Nanobody substitutions at the surface of YgiN

The target is YgiN, a bacterial quinol monooxygenase, and the binder is a nanobody of 125 residues.

Target sequence: MAQRLTVEFFVKAGMEADFEALALPAAARVRADDPGCLQYHFFHALGDSTKYVLVEAWDTAENLAAHGASPAIAGMRELGPLLAERSILHRYED

Starting nanobody: QVQLVESGGGSVQAGGSLRLSCAASGQTNLIHAVGWFRQAPGKEREGVAALDWDDGSTYYADSVKGRFTVSLDNAKNTVYLQMNSLKPEDTALYYCAAEWWPLYNLLRPEEYSYWGQGTQVTVSA

Predicted starting complex, target first:
Amino acid sequence: MAQRLTVEFFVKAGMEADFEALALPAAARVRADDPGCLQYHFFHALGDSTKYVLVEAWDTAENLAAHGASPAIAGMRELGPLLAERSILHRYED
Amino acid sequence: QVQLVESGGGSVQAGGSLRLSCAASGQTNLIHAVGWFRQAPGKEREGVAALDWDDGSTYYADSVKGRFTVSLDNAKNTVYLQMNSLKPEDTALYYCAAEWWPLYNLLRPEEYSYWGQGTQVTVSA
């Protein structure tokens, strides 16, 4: 069963370029390396430079779980220092 | 960054109780989850109990359900693990861990970035 989620990120003002410089290559690694990744892209809010959302889709719950421990996700975990607020995850039923 | 300090470990006879504390400091506003993990000699680190910092949801390993309770004192940025009806099999080094990234499995140690130094729990027969 496909797994779909979004993660909202709230970046420190002035750190947007630094965030993108780390986040975009890390997302590309996930798409390339983590089995079952169907979508893993950042979107930027119009009118709010500090807000991003990562949209994810995975073919199975098992592959999503493996992503949570993968070498590729390590690049995503480096984004923490650039955040102003806690991220928000929403999971959706297909 | 987040720093975590565990306390409350010690020795107790089977059937006894202990309460572990995990005090968080630093950028605690970024914490999404705190988990308690344990490692016995010669075994891998395993998830024991976890708390979602956002909504207060709690998660437990089957081996501790009904005996252990995890809770949060948000004013003190401290997570507790109340351990009742302790068994010799609960003997281990207990760690707390925290993560700012949203987790898929709150009991899986690989999903946590910040770790305490651990506190020893010894349960004698």

The site on the target takes in a helical stretch from Leu64 to Pro81, the loop from Leu83 to Ser87, and strand residues including Phe9, Leu89 and Arg91. The nanobody meets it with its three variable loops, CDR1, CDR2 and CDR3. Numbering runs sequentially along each chain and follows no antibody scheme.

All structures and binding effects described here are computed, and none has been measured. Each trial alters the parent sequence, meaning the best design up to that point.

Trial 1. What do Leu103 to Trp and Tyr104 to Arg, both in the binder's CDR3, do to predicted binding? Leu103 has no steady target contact, while Tyr104 rests against the target's Leu64, Ala65 and Arg91. Result: They leave it about the same, and the parent sequence stays. Trp103 reaches the target's Leu64 and Leu89, but Arg104 finds no lasting partner. A gain at one position may offset a loss at the other.

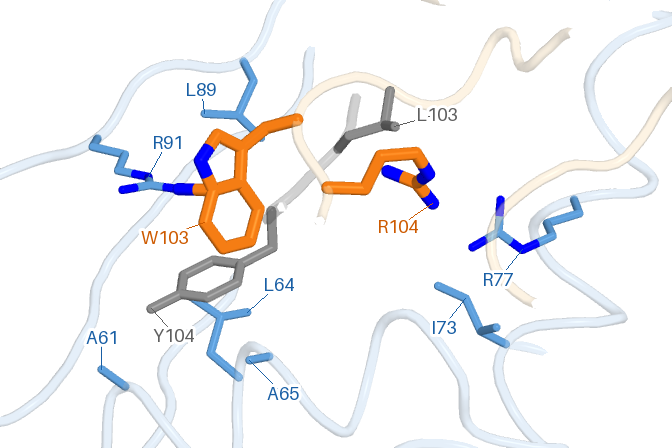
Leu103 to Trp and Tyr104 to Arg near the target's Leu64, Leu89 and Arg91, with old side chains gray, new ones orange and target residues blue. Here and below, any dashes link polar atoms that lie close in one sampled model; a bond that most other predictions lack is treated as absent in the text.

Trial 2. Could Pro102 to Met weaken the modelled interaction? This CDR3 proline lies against the target's Leu89. Result: Unlikely; it should stay similar, so Pro102 is kept. Methionine touches Leu89 and extends to the target's Leu5. These nonpolar strand residues seem to accept either side chain, and the longer reach brings no clear benefit.

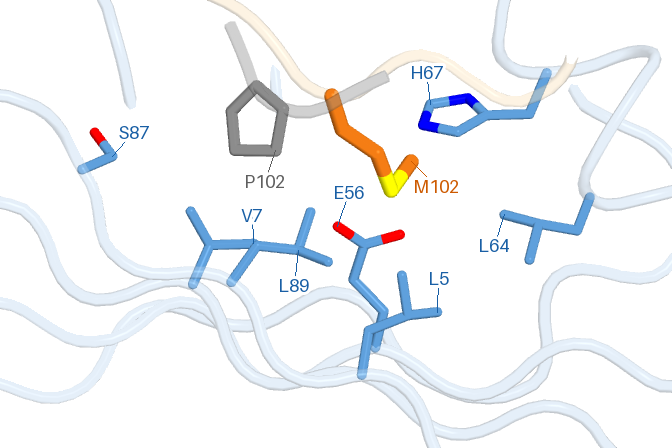
Pro102 to Met, with the target's Leu5, Val7 and Leu89.

Trial 3. Do Trp100 to Leu and Tyr104 to Gln reduce predicted binding? In CDR3, Trp100 contacts the target's Phe9, Arg77, Leu79, Gly80 and Leu83 and hydrogen bonds to the Arg77 backbone. Tyr104 sits against Leu64, Ala65 and Arg91. Result: No, they increase it greatly in the model, and both enter the parent sequence. Leu100 rests on the target's Gly80 and Pro81, while Gln104 touches Leu64 and Gly68 and hydrogen bonds to Arg91. In CDR1, Gln27 gains packing and a hydrogen bond with the target's Pro81, and His32 a hydrogen bond with Ser87. The binder's Glu99 loses its salt bridge to Arg77. Replacing two bulky rings may let the loops settle more closely, and glutamine's amide suits an arginine partner, but neither substitution can be credited alone.

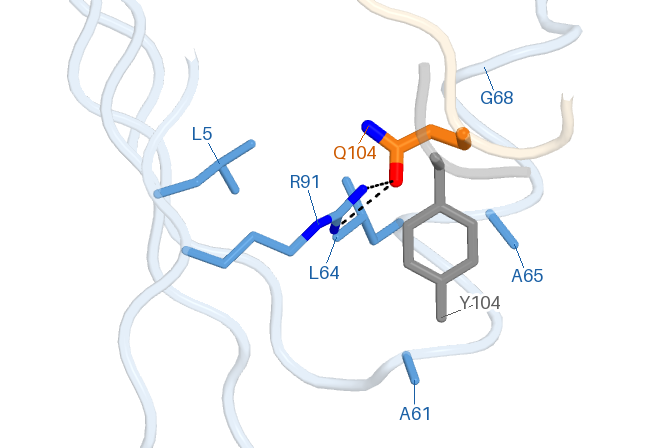
Tyr104 to Gln, with the target's Leu64, Ala65, Gly68 and Arg91.

Trial 4. Does His32 to Trp favour predicted binding or disfavour it? This CDR1 histidine leans on the target's Arg86 and hydrogen bonds to the side chain and backbone of Ser87. Result: Neither, it seems, and His32 remains. Tryptophan gives up the Ser87 bonds, packs against Arg86 and Leu89, and makes a backbone hydrogen bond to Arg86. The salt bridge with Arg86 passes from the binder's Asp54 to its Asp52. These exchanges appear to balance.

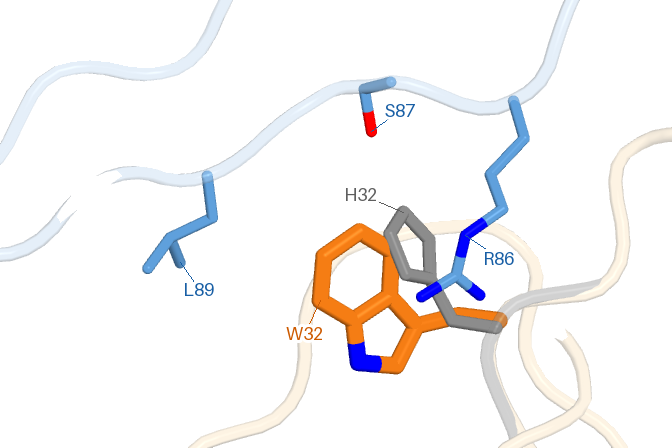
His32 to Trp, with the target's Arg86, Ser87 and Leu89.

Trial 5. What does Glu111 to Asn do to predicted binding? In the parent sequence, this CDR3 glutamate touches the target's Gly68 and forms a salt bridge with Arg77. Result: It impairs it severely and is dropped. The model no longer places the nanobody with confidence, so new contacts cannot be assigned. Asparagine is shorter and uncharged, and losing the salt bridge is a likely cause.

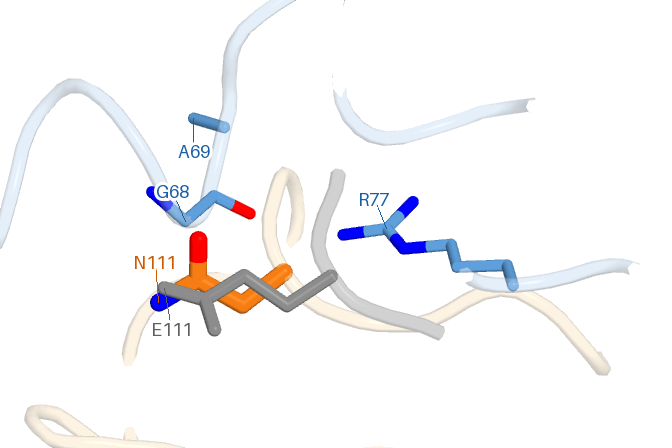
Glu111 to Asn, with the target's Gly68, Ala69 and Arg77.

Trial 6. Could Asn29 to Met and Leu103 to Tyr weaken the modelled interaction? Asn29 in CDR1 hydrogen bonds to the backbone of the target's Ala84, while Leu103 in CDR3 has no regular partner. Result: Yes, they likely weaken it greatly, and neither is kept. No reliable binding arrangement emerges. Methionine cannot reproduce the amide's hydrogen bond, and position 103 tolerates a large ring in trial 1. That casts suspicion on position 29, although this pair cannot settle the matter.

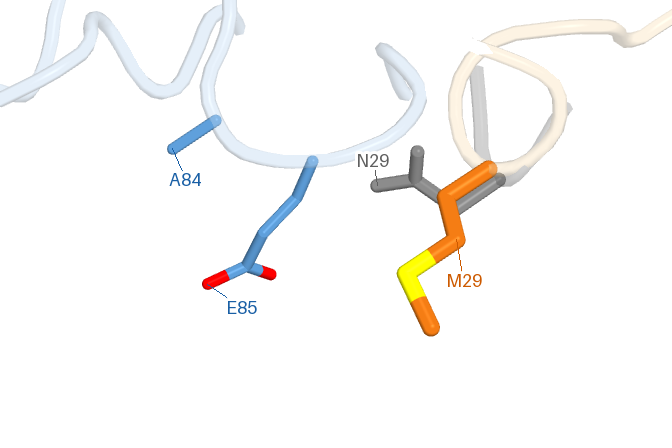
Asn29 to Met, overlaid on the parent's pose, with the target's Ala84 and Glu85.

Trial 7. Does Glu111 to Ile reduce predicted binding? The binder's glutamate lies by the target's Gly68 and pairs with Arg77. Result: Yes, it reduces it sharply, so Glu111 stays. The modelled complex becomes too uncertain to interpret. A branched hydrocarbon offers arginine neither charge nor hydrogen bonds, and any nonpolar packing apparently fails to compensate.

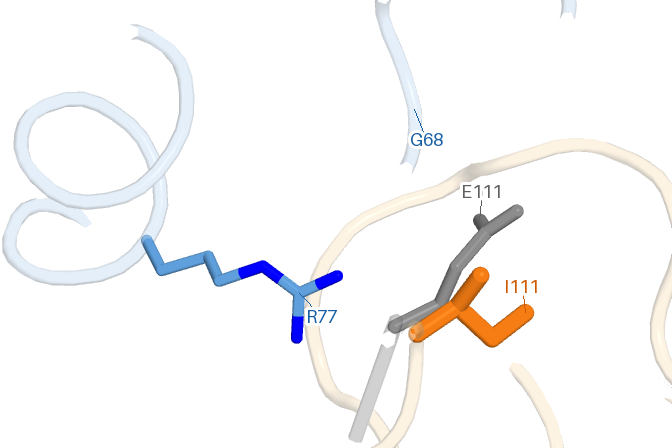
Glu111 to Ile, with the target's Gly68 and Arg77.

Trial 8. Does Ile31 to Thr favour predicted binding or disfavour it? This CDR1 residue uses its backbone to hydrogen bond with the target's Arg86. Result: It disfavours it in the model, and Ile31 is retained. Threonine keeps the bond, but the binder's Asp54 and Glu99 lose their packing against Arg86 and Arg77, respectively. The direct contact does not explain the decline; isoleucine may help support the neighbouring loops.

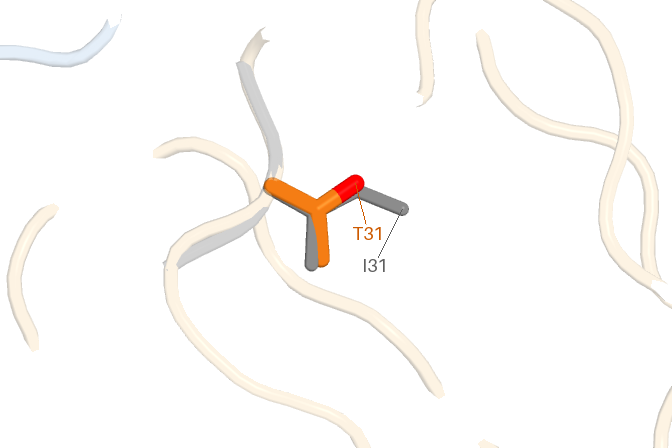
Ile31 to Thr, with no target residue near enough to be drawn.

Trial 9. What does Glu111 to Gln do to predicted binding? The binder's glutamate again starts out touching the target's Gly68 and bridging to Arg77. Result: It impairs it severely, and the parent sequence is unchanged. The nanobody's placement is once more uncertain. Glutamine has nearly the size and shape of glutamate but no charge. Together with asparagine and isoleucine, it suggests that the negative charge is what matters here.

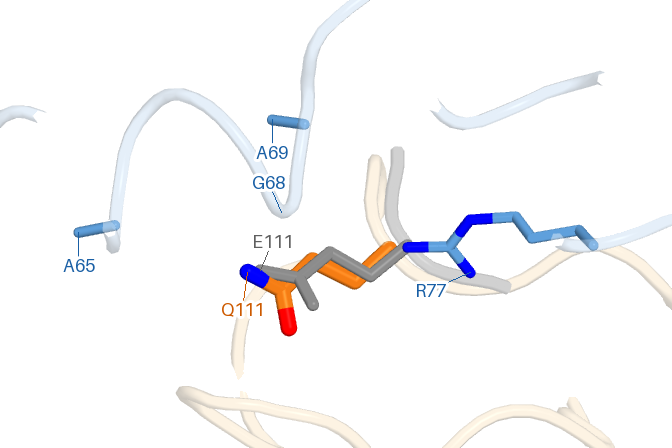
Glu111 to Gln, with the target's Ala65, Gly68, Ala69 and Arg77.

Trial 10. Could Leu30 to Val weaken the modelled interaction? This CDR1 leucine sits against Leu83 and Glu85 in the target's loop. Result: Unlikely; it should strengthen it, and Val30 joins the parent sequence. Valine keeps both contacts. The binder's Trp101 gains contact with Leu83, while Pro102 loses Leu89. The smaller side chain may allow a closer fit around Leu83, though the contacts give only a partial explanation.

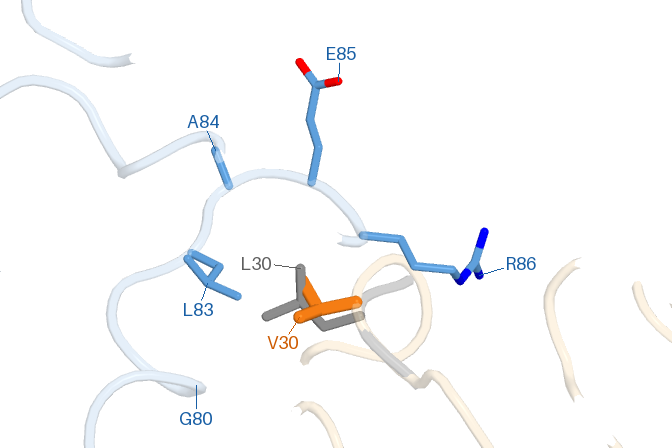
Leu30 to Val, with the target's Leu83, Ala84, Glu85 and Arg86.

Trial 11. Does Glu99 to Pro reduce predicted binding? This CDR3 glutamate now rests against the target's Arg77 without a salt bridge. Result: Yes, it reduces it greatly and is discarded. No dependable complex is modelled. Proline restricts the backbone and removes its amide hydrogen, so it may distort the start of CDR3. Losing a negative charge near Arg77 could also contribute.

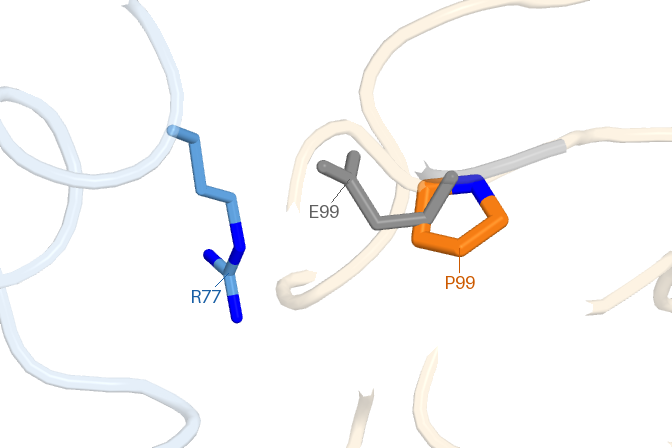
Glu99 to Pro, overlaid on the parent's pose, with the target's Arg77.

Trial 12. Does Asp54 to Asn favour predicted binding or disfavour it? This CDR2 aspartate touches the target's Arg86 and forms a salt bridge with it. Result: Neither, it seems, so Asp54 stays. Asparagine keeps the packing without the salt bridge, and the backbone of the binder's Thr28 gains a hydrogen bond to Arg86. This charge pair appears more dispensable than the one at Glu111, perhaps because Arg86 has several other partners.

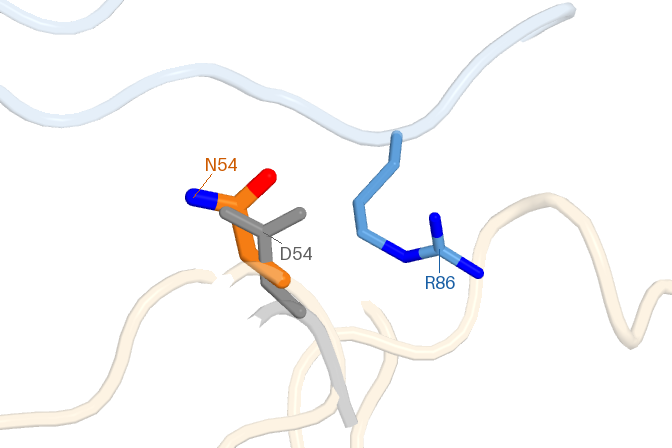
Asp54 to Asn, with the target's Arg86.

Trial 13. What do Val30 to Ile and Tyr114 to Phe do to predicted binding? Val30 in CDR1 contacts the target's Leu83 and Glu85, and Tyr114 in CDR3 only grazes Pro81. Result: They impair it, and neither is carried forward. Ile30 adds contacts with the target's Ala84 and Arg86, while Phe114 has no steady contact. The binder's Trp101 gains Gly80, but Glu110 loses its backbone hydrogen bond to Arg77. Extra bulk at position 30 may shift the fit, consistent with valine outperforming leucine, but the missing tyrosine hydroxyl could equally be responsible.

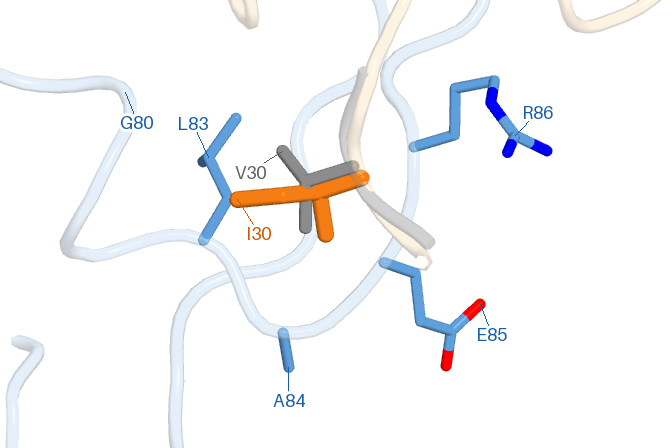
Val30 to Ile, with the target's Leu83, Ala84, Glu85 and Arg86.

Trial 14. Could Trp101 to Ser weaken the modelled interaction? This CDR3 tryptophan nestles among the target's Phe9, Met76, Arg77, Leu79 and Leu83. Result: Yes, it likely weakens it greatly, and Trp101 is kept. The model cannot settle on a trustworthy arrangement. A small polar serine would leave this largely hydrophobic pocket unfilled, which probably removes a major anchor.

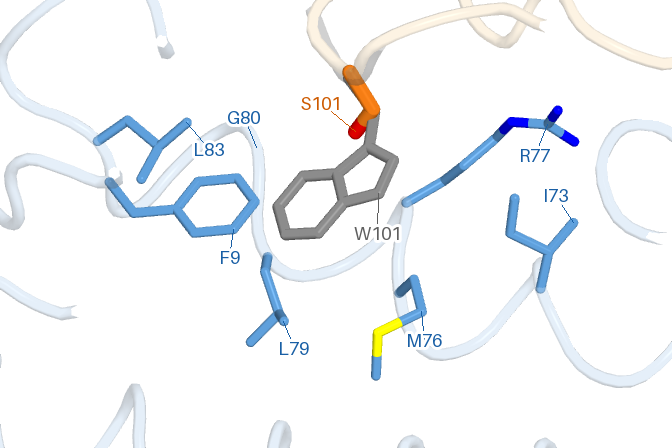
Trp101 to Ser, overlaid on the parent's pose, with the target's Phe9, Met76, Arg77, Leu79 and Leu83.

Trial 15. Does Asn29 to Tyr reduce predicted binding? This CDR1 asparagine hydrogen bonds to the backbone of the target's Ala84, and its own backbone bonds with Arg86. Result: Yes, it reduces it sharply, so Asn29 remains. The docking is too uncertain to yield contacts. Like methionine in trial 6, tyrosine is larger and lacks the amide, suggesting that this close approach to the target's loop needs a compact hydrogen bonding side chain.

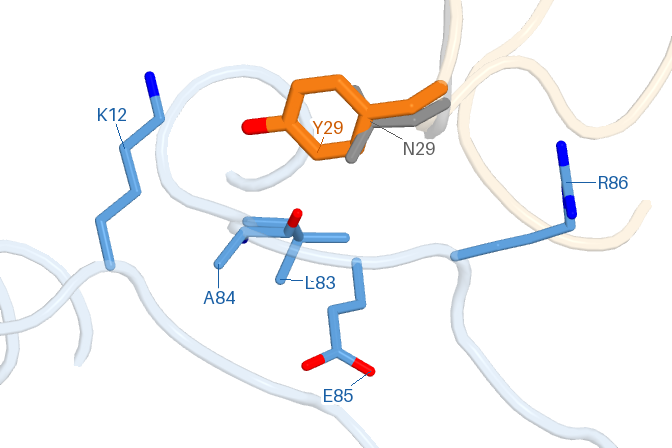
Asn29 to Tyr, overlaid on the parent's pose, with the target's Lys12, Ala84, Glu85 and Arg86.

Trial 16. Does His32 to Glu favour predicted binding or disfavour it? In the current parent sequence, this CDR1 histidine hydrogen bonds to the target's Ser87. Result: It favours it in the model, and Glu32 is adopted. Glutamate bonds to both the side chain and the backbone of Ser87, and the binder's Pro102 regains Leu89. A carboxylate can accept hydrogen bonds from a hydroxyl and a backbone amide together, which may secure this edge better than either histidine or tryptophan.

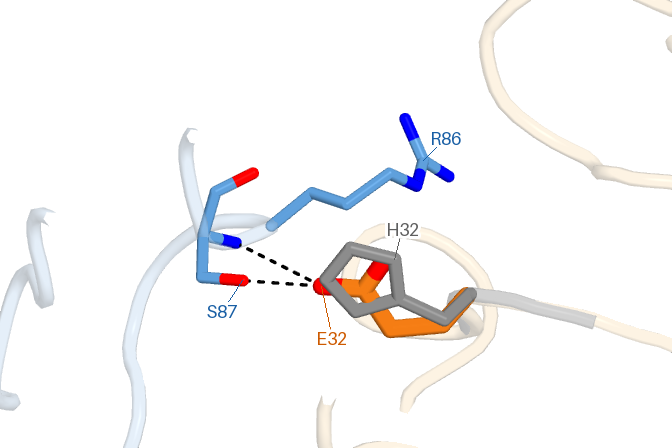
His32 to Glu, with the target's Arg86 and Ser87.

Trial 17. What does Trp101 to Ser do to predicted binding now that the parent sequence carries Glu32? The binder's tryptophan still contacts the target's Phe9, Met76, Arg77, Leu79 and Leu83. Result: It impairs it, though less severely than in trial 14, and Trp101 stays. This time a complex is modelled, with Ser101 and the Pro102 backbone hydrogen bonding to Arg77. The pocket packing disappears, Pro102 loses Phe9, Glu99 loses Arg77, and Glu32 loses a bond to Ser87. Glu32 may help hold the nanobody in place, but the new polar bonds seem a poor replacement for the buried ring.

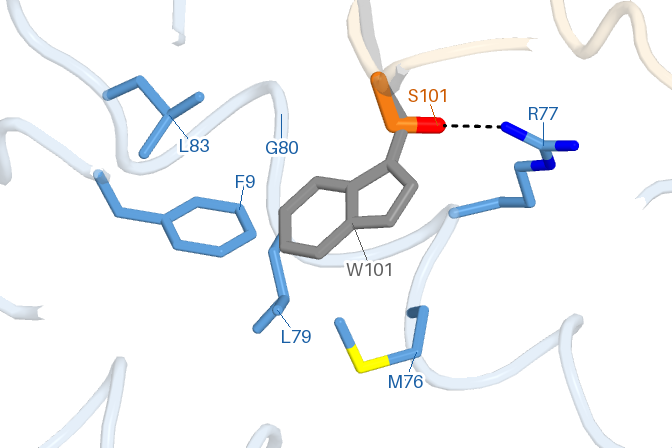
Trp101 to Ser, with the target's Phe9, Met76, Arg77, Leu79 and Leu83.

The best design overall comes from trial 16 and carries Leu30 to Val, His32 to Glu, Trp100 to Leu and Tyr104 to Gln. It is predicted to bind far better than the starting nanobody, and its interface is modelled with confidence.

Final nanobody: QVQLVESGGGSVQAGGSLRLSCAASGQTNVIEAVGWFRQAPGKEREGVAALDWDDGSTYYADSVKGRFTVSLDNAKNTVYLQMNSLKPEDTALYYCAAELWPLQNLLRPEEYSYWGQGTQVTVSA

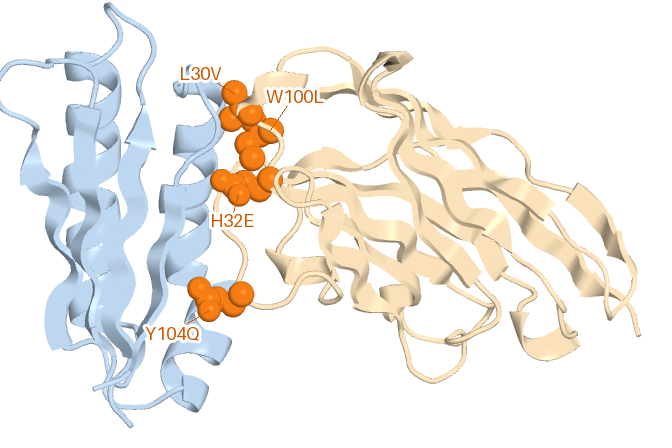
The whole final complex, with the target pale blue, the binder pale orange and the side chains that differ from the start as orange spheres.

What does this target want from a binder? In CDR3, the predictions favour a large hydrophobic ring at position 101, filling the pocket by the target's Phe9, Met76, Leu79 and Leu83, and a negative charge at position 111, facing Arg77. They favour Leu100 and Gln104 as a pair over the original aromatics, with the glutamine bonding to the target's Arg91.

Along the target's loop from Leu83 to Ser87, the predictions favour a compact amide at binder position 29, a small nonpolar valine at 30, isoleucine over threonine at 31, and a carboxylate at 32 for Ser87. Binder position 54 tolerates asparagine and position 102 methionine, without a predicted gain.

The predictions argue against neutralising the binder's Glu111, replacing Trp101 with a small polar residue, enlarging Asn29 or placing proline at 99. Touching more of the target is not enough in itself, as Met102 shows; the models favour side chains whose size and chemistry match their particular partners.